The target is Prp, the ribosomal processing cysteine protease from a Tissierellia bacterium; the sequence shown may be one domain of it. Prp trims a short extension from a ribosomal protein in bacteria.

Target sequence: MITITFFKRQGELLGFDSSGHAGYADPGEDIVCAGVSAILYAVANTLSERGANAYIEEGDNRLRVKIVDMSYQDPAIQAVLRVAWTGVIGIEEEYGKFLKIKSKEE

The binder is an 82-residue minibinder.

Starting design: SDDDDDDDDEEEELAMRFLERIFSEVSAAAARFASDDDDDDIDEAFKRLFRNLKRILLDDPFFREHEDDIERRFDEAMSRFS

Predicted starting complex, target first:
Amino acid sequence: MITITFFKRQGELLGFDSSGHAGYADPGEDIVCAGVSAILYAVANTLSERGANAYIEEGDNRLRVKIVDMSYQDPAIQAVLRVAWTGVIGIEEEYGKFLKIKSKEE
Amino acid sequence: SDDDDDDDDEEEELAMRFLERIFSEVSAAAARFASDDDDDDIDEAFKRLFRNLKRILLDDPFFREHEDDIERRFDEAMSRFS
């Protein structure tokens, strides 16, 4: 199961932490993992390219992105972060046995 | 062999359904959050997001076999910003 936790502050997103393996198929053959990774890495790369002051950690089956200053209030950064949220919610609707989405108030 | 074709068809269909879902969700978010008043900063953020999404999909072993579909969906998504 993939667990994705979004960090929130007063209705705004600060980032997310994604970890685990979906278990839909074997590692390297798991399209649920591939689809989730595509969305989250696209978002993470876009935040970095915009110069968001983000702490990014990568590992095997893990991606964590957290904006650590007030730049998260930039409307463009919020719009991009909400893509990660709505995108993985859309996958969870069909593949909810393999993906769980949570939020944490910061 | 005909037997091998059945397995390939299922994987290909699944990959194409995932591509449709990914682009549909990202495009729906773009439509919700892109401003009607031409906020160029948000529009540029979404253009960059779609370029990154295309690059990642084309590098992925499951999705890269569907380059024509990825390019078509990318072009459709970008058309809202031109």

The structures and the outcomes below all come out of a prediction model; nobody has tested them at the bench.

In the starting model, two binder helices and the loop after them cover a mostly nonpolar face of the target. On helix 1, Phe18 sits among target residues Ile31, Val32, Gly35, Ile91 and Tyr95, while Arg17 and Arg21 form salt bridges with target Glu94. Further along, Val26 and Phe33 reach target Val83, Ala79 and Arg82. On helix 2, Ile42, Phe46, Leu49, Leu53 and Ile56 line up against the target's alanine-rich helices, Asn52 hydrogen-bonds to target Thr46 and Glu49, and Asp41 pairs with target Arg50. In the loop, Phe62 lies on target Gly28, Glu29 and Asp30, and Phe63 on Ile31, Ala34 and Gly35.

## Mutant 1: F33L

Phe33, near the end of helix 1, rests on target Ala79 and Arg82. The swap trades its aromatic ring for a smaller, still nonpolar side chain.

After F33L, the binder is predicted to bind tighter, and the swap is carried forward. Leu33 touches the same two target residues, and Ala29 on the same helix gains contact with target Thr86. The ring is apparently not needed here, though the contacts explain little of the gain.

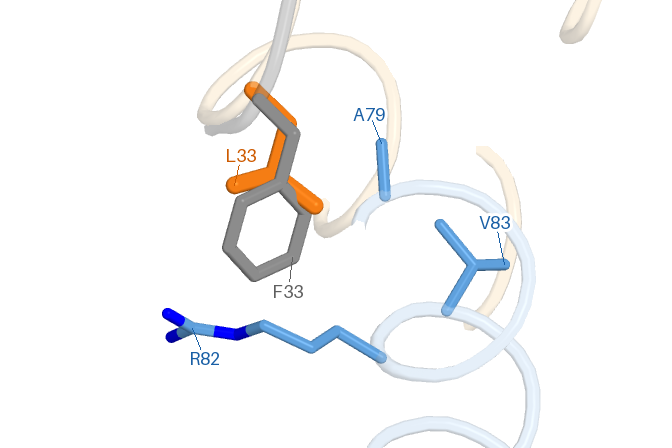
F33L on the binder, with the old side chain in gray, the new one in orange and target residues Ala79, Arg82 and Val83 in blue. Dashes in these pictures mark polar contacts in a single prediction; only those that persist from model to model count as bonds in the text.

## Mutant 2: A29I

Ala29 faces target Val83 and Thr86 from the middle of helix 1. The swap puts a larger, branched nonpolar side chain there.

When A29I is introduced, the modelled complex with the target is weaker, so F33L remains the best design so far. Ile29 touches the same two residues, but Ile22 loses target Gly35, Glu25 loses Gly90 and Phe62 loses Gly28. The extra bulk may cost more in the surroundings than it adds locally.

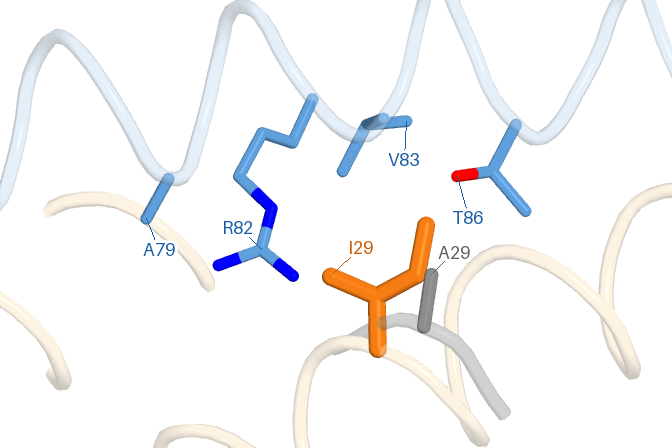
A29I on the binder, beside target residues Ala79, Arg82, Val83 and Thr86.

## Mutant 3: F18I + A29M + A45L

Three swaps come together. Phe18 packs among target Ile31, Val32, Gly35, Ile91 and Tyr95; Ala29 touches Val83 and Thr86; Ala45, on helix 2, only grazes Thr46, Arg50, Ala76 and Val80.

F18I + A29M + A45L was evaluated for its effect on binding to the target, and the predicted call is strongly unfavorable. The best design so far is unchanged. The model does not settle on a reliable placement for this mutant, so there are no new contacts to read. Losing an aromatic ring and enlarging two alanines could each contribute, but the trial cannot separate them.

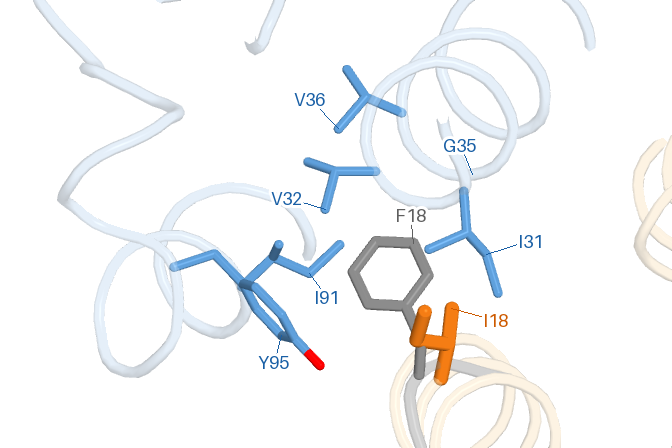
F18I on the binder, laid onto the earlier design's pose, near target residues Ile31, Val32, Gly35, Val36, Ile91 and Tyr95.

## Mutant 4: V26A

Val26, on helix 1, packs against target Val83. The swap keeps the position nonpolar but shortens the side chain.

Mutant: V26A; predicted classification: strongly affinity-reducing. It is dropped. Ala26 only grazes target Val83, and Ala29 loses its contact with that same residue. Ile22 and Glu25 also lose Gly35 and Gly90. Alanine is probably too small to fill the space valine occupies.

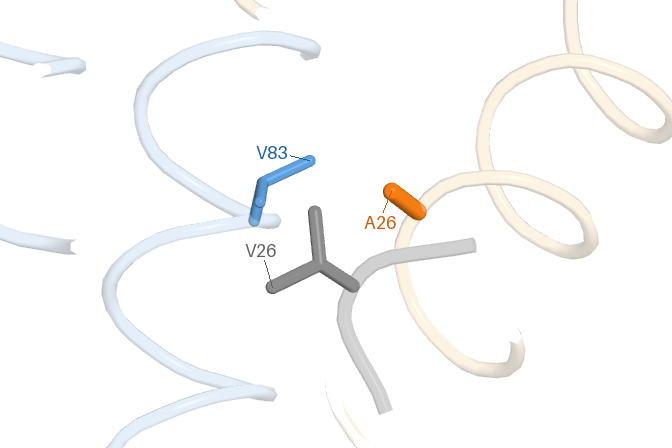
V26A on the binder, facing target residue Val83.

## Mutant 5: A30W

Ala30, next to Ala29 on helix 1, makes only marginal contact with target Val83. The swap installs the largest natural side chain.

What A30W does to binding, by prediction, is weaken it severely, and the best design so far stays in place. Trp30 finds no steady partner on the target, while Ala29 loses Val83, Ile22 loses Gly35 and Glu25 loses Gly90. So large a group probably disturbs its surroundings without earning a contact of its own.

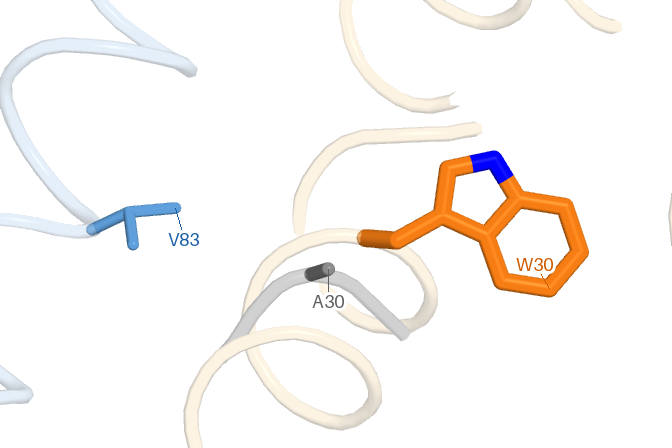
A30W on the binder, with target residue Val83.

## Mutant 6: L49M

Leu49, central on helix 2, packs on target Ala42, Val43, Thr46 and Val83. Methionine is also nonpolar, but longer and unbranched.

The L49M form of the binder is predicted to grip the target less tightly, and it is not kept. Met49 reaches Val80 and Val83 but gives up Ala42, Val43 and Thr46. Being nonpolar is evidently not enough here; leucine's shape likely covers this patch better.

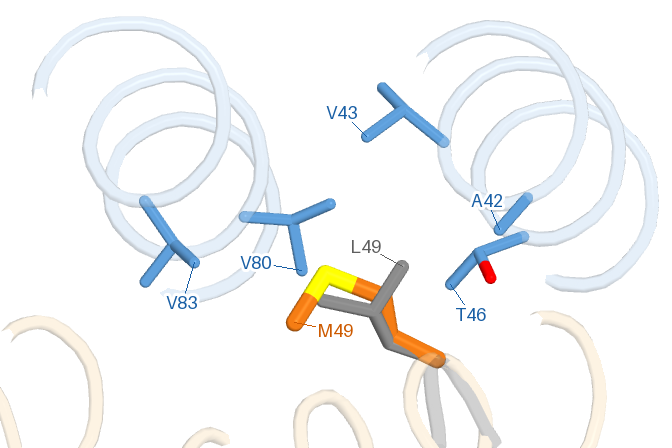
L49M on the binder, among target residues Ala42, Val43, Thr46, Val80 and Val83.

## Mutant 7: R21T + I22E + L49Q

The side chain of Arg21 hydrogen-bonds to the backbone of target Gly90 and forms salt bridges with Glu93 and Glu94. Ile22 packs on Gly35 and Ile39, and Leu49 on Ala42, Val43, Thr46 and Val83. The swaps remove a positive charge and place two polar groups on nonpolar ground.

After R21T + I22E + L49Q, the binder likely binds far more loosely, according to the model. Nothing is carried forward. The placement is too uncertain to list new contacts. Lost charge pairing and buried polarity are both plausible causes, but they cannot be told apart.

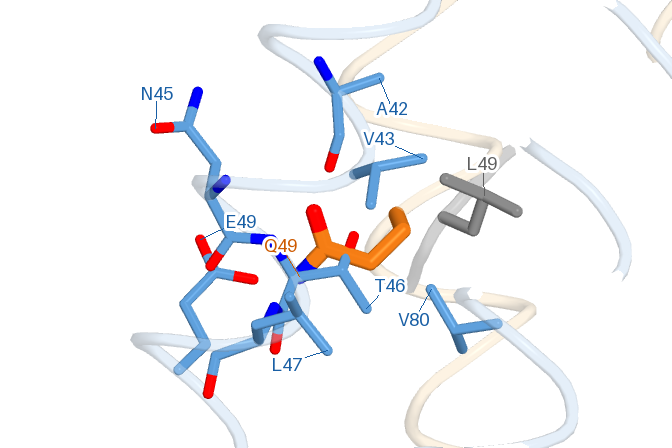
L49Q on the binder, laid onto the earlier design's pose, near target residues Ala42, Val43, Asn45, Thr46, Leu47, Glu49 and Val80.

## Mutant 8: L57W

Leu57, near the end of helix 2, packs on target Ala38. The swap replaces it with a much larger aromatic residue.

When L57W is introduced, the predicted complex with the target is much weaker, and the best design so far holds. Trp57 still touches Ala38. Ile22 gains Ile91 and Leu49 gains Val80, but Ile22 loses Gly35 and Phe62 loses Gly28 and Glu29. The added size may be pushing neighboring contacts out of place.

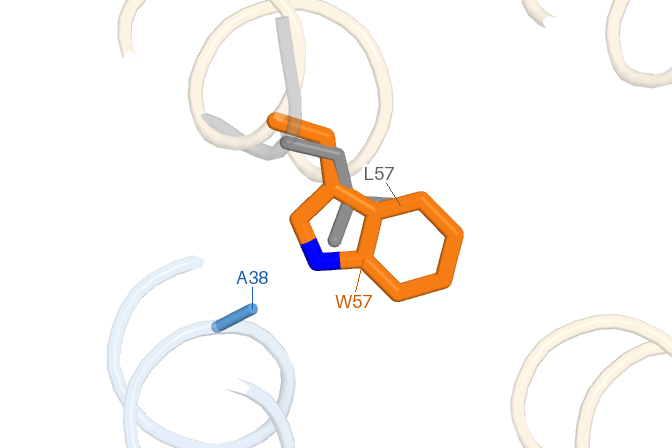
L57W on the binder, against target residue Ala38.

## Mutant 9: F18N + R55K + F62M

Phe18 sits among Ile31, Val32, Gly35, Ile91 and Tyr95 of the target. Arg55, on helix 2, grazes Asn45 and Glu49, and Phe62, in the loop, packs on Gly28, Glu29 and Asp30.

F18N + R55K + F62M was evaluated for its effect on binding to the target, and the predicted call is neutral. The trio is not adopted. Asn18 keeps only Ile31, packing on it and hydrogen-bonding to its backbone; Lys55 has no steady contact. Met62 touches Glu29, Asp30, Ile31 and Ala34, while Phe63 loses Gly35. A loss at one position may be offset by a gain at another, but the trial cannot show which.

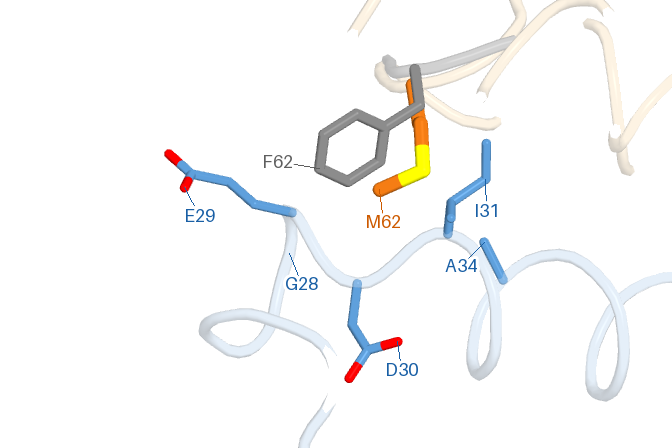
F62M on the binder, beside target residues Gly28, Glu29, Asp30, Ile31 and Ala34.

## Mutant 10: F62A

Phe62 appears again, this time alone, still packed on target Gly28, Glu29 and Asp30 in the best design so far. The swap cuts the ring down to a methyl group.

Mutant: F62A; predicted classification: strongly affinity-enhancing. It joins F33L in the best design so far. Ala62 touches Ile31 instead. Elsewhere Ala15 gains Ile31, Leu33 gains Val83 and Ile42 gains Ala79, against one loss, Leu49 to Thr46. A large nonpolar ring beside the charged Glu29 and Asp30 was probably a poor match, and the small residue seems to let other contacts form.

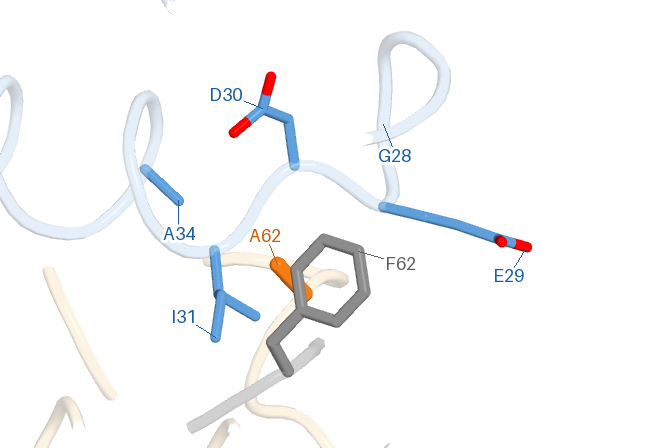
F62A on the binder, with target residues Gly28, Glu29, Asp30, Ile31 and Ala34.

## Mutant 11: P61E

Pro61, just before Ala62 in the loop, grazes target Gly28. The swap introduces a flexible, negatively charged side chain.

What P61E does to binding, as modelled, is leave it as is, so proline stays. Glu61 grazes Gly28 just as before. With so little contact on either side of the swap, the position probably matters little.

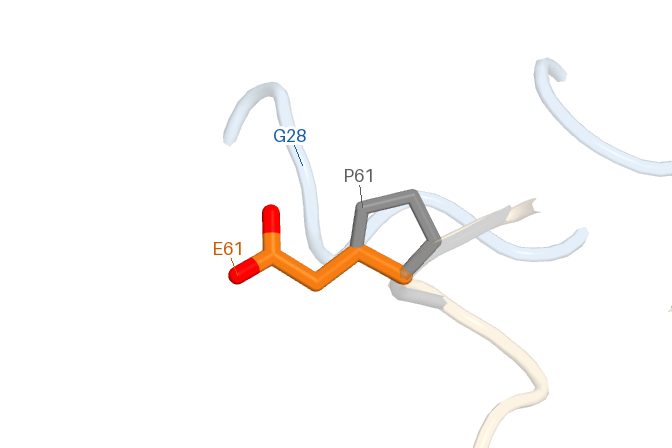
P61E on the binder, near target residue Gly28.

## Mutant 12: A29L + F46Q + R55Q

Ala29 packs on target Val83 and Thr86, Phe46 on Ala79, Val80 and Val83, and Arg55 grazes Asn45.

The A29L + F46Q + R55Q form of the binder is expected to grip the target less tightly, and the best design so far is kept. Leu29 adds Arg82 to its contacts, but Gln46 retains only Ala79 and Gln55 touches nothing steadily. Leu33 loses both Arg82 and Val83. A polar side chain in place of Phe46 suits this nonpolar patch poorly, though the share of each swap is unknown.

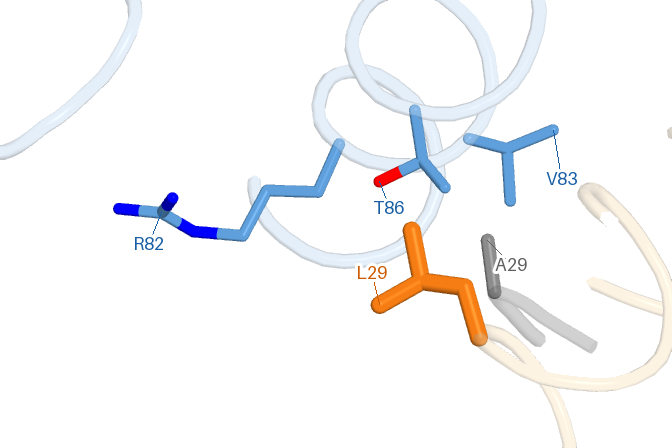
A29L on the binder, beside target residues Arg82, Val83 and Thr86.

## Mutant 13: L57Y

Leu57 is tried again; it packs on target Ala38. Tyrosine brings an aromatic ring and a hydroxyl group.

After L57Y, the binder is predicted to bind far more loosely, and leucine stays. The model gives no dependable position for Tyr57 at the interface. As with tryptophan at this site, a bulky ring seems to fit badly opposite the small Ala38.

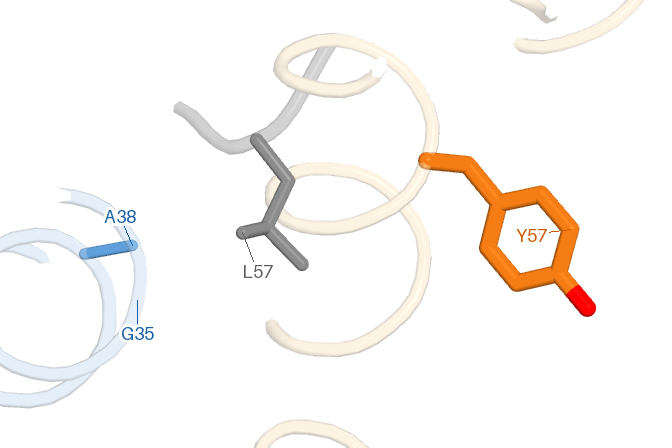
L57Y on the binder, laid onto the earlier design's pose, near target residues Gly35 and Ala38.

## Mutant 14: V26P

Val26 now packs on target Ile39 and Val83. Proline is nonpolar too, but it lacks the backbone NH that a helix normally uses.

When V26P is introduced, the computed complex with the target is weaker, and the swap is discarded. Pro26 holds Val83 and gains Gly87 but loses Ile39. Arg21 gains packing on Gly90, and the backbone of Ala62 gains a hydrogen bond with that of Gly28; Ala15, Glu25 and Ala29 each lose a contact. Proline's poor fit within a helix is a likely contributor.

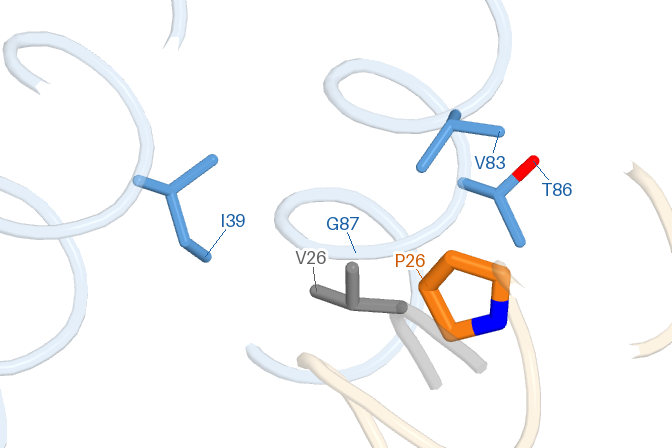
V26P on the binder, among target residues Ile39, Val83, Thr86 and Gly87.

## Mutant 15: R21L + A30E + D41E

Arg21 hydrogen-bonds to the backbone of target Gly90 and pairs with Glu93 and Glu94. Ala30 grazes Val83. Asp41, at the start of helix 2, pairs with Arg50 but lies close to the like-charged Asp74.

R21L + A30E + D41E was evaluated for its effect on binding to the target, and the predicted call is strongly unfavorable. None of the three is kept. Leu21 packs on Gly90 and Ile91 but cannot pair with the glutamates. Glu30 has no steady contact, and Glu41 keeps the Arg50 salt bridge and adds a backbone hydrogen bond to it. The lost positive charge at 21 is a reasonable suspect, not a proven one.

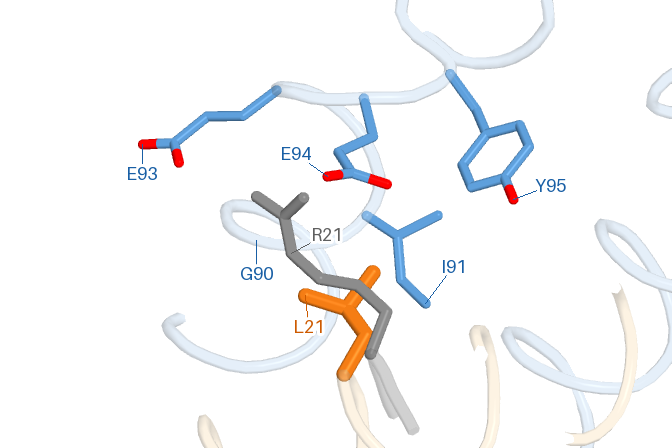
R21L on the binder, facing target residues Gly90, Ile91, Glu93, Glu94 and Tyr95.

## Mutant 16: R21K + A28S + D60Q

Arg21 has the same partners as before: Gly90, Glu93 and Glu94. Ala28, on helix 1, has no steady contact with the target, and Asp60, in the loop, grazes Ala34.

Mutant: R21K + A28S + D60Q; predicted classification: affinity-enhancing. All three swaps enter the best design so far. Lys21 keeps the hydrogen bond to the Gly90 backbone and the Glu94 salt bridge, and packs on Ile91, though it no longer pairs with Glu93. Ser28 still has no steady contact, Gln60 packs on Ala34, and Phe18 loses Gly35. Keeping a positive charge at 21 fits the result, but the gain belongs to the trio.

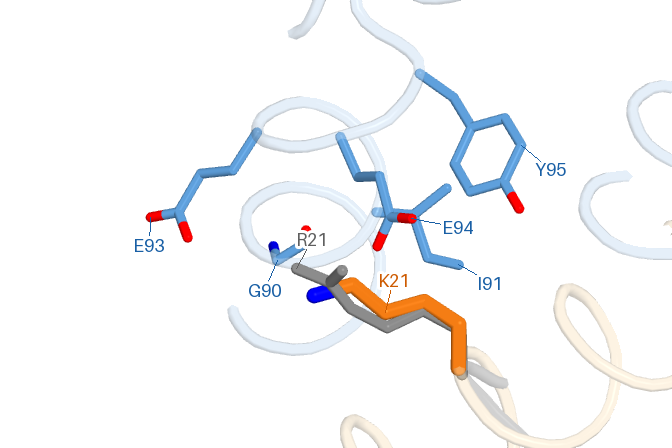
R21K on the binder, near target residues Gly90, Ile91, Glu93, Glu94 and Tyr95.

## Where the design ends up

The last mutant is the overall best. It carries F33L, F62A, R21K, A28S and D60Q, and is predicted to bind far better than the starting design.

Final design: SDDDDDDDDEEEELAMRFLEKIFSEVSSAAARLASDDDDDDIDEAFKRLFRNLKRILLDQPAFREHEDDIERRFDEAMSRFS

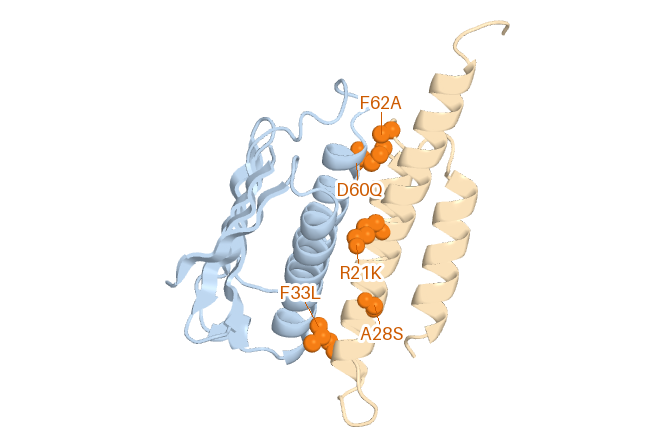
The whole final complex, with the target in pale blue, the binder in pale orange and the side chains that differ from the start as orange spheres.

## What this target wants from a binder

The predictions favor a close-fitting nonpolar core. Val26 and Leu49 face the target's Val83 region, and every replacement tried at either fared worse, alone or in company. Leu57, opposite Ala38, should stay leucine rather than a large aromatic. Leucine is also preferred over phenylalanine at 33.

Small residues suit the tight spots. Alanine at 29 outdoes isoleucine, and larger residues there also came with losses in combined mutants. Alanine at 30 is far better than tryptophan. In the loop, alanine at 62 is strongly preferred over phenylalanine, while position 61 tolerates change.

Near target Glu93 and Glu94, position 21 calls for a positive charge: arginine and lysine both appear in good designs, and the mutants without a charge there did much worse, though always with other swaps. Phe18 and Phe46 make broad nonpolar contacts, but their own worth was never isolated. Nor was that of Gln60 or Ser28. The things to avoid, then, are bulk where the helices pack closely, proline within helix 1, and probably polar groups in the nonpolar core.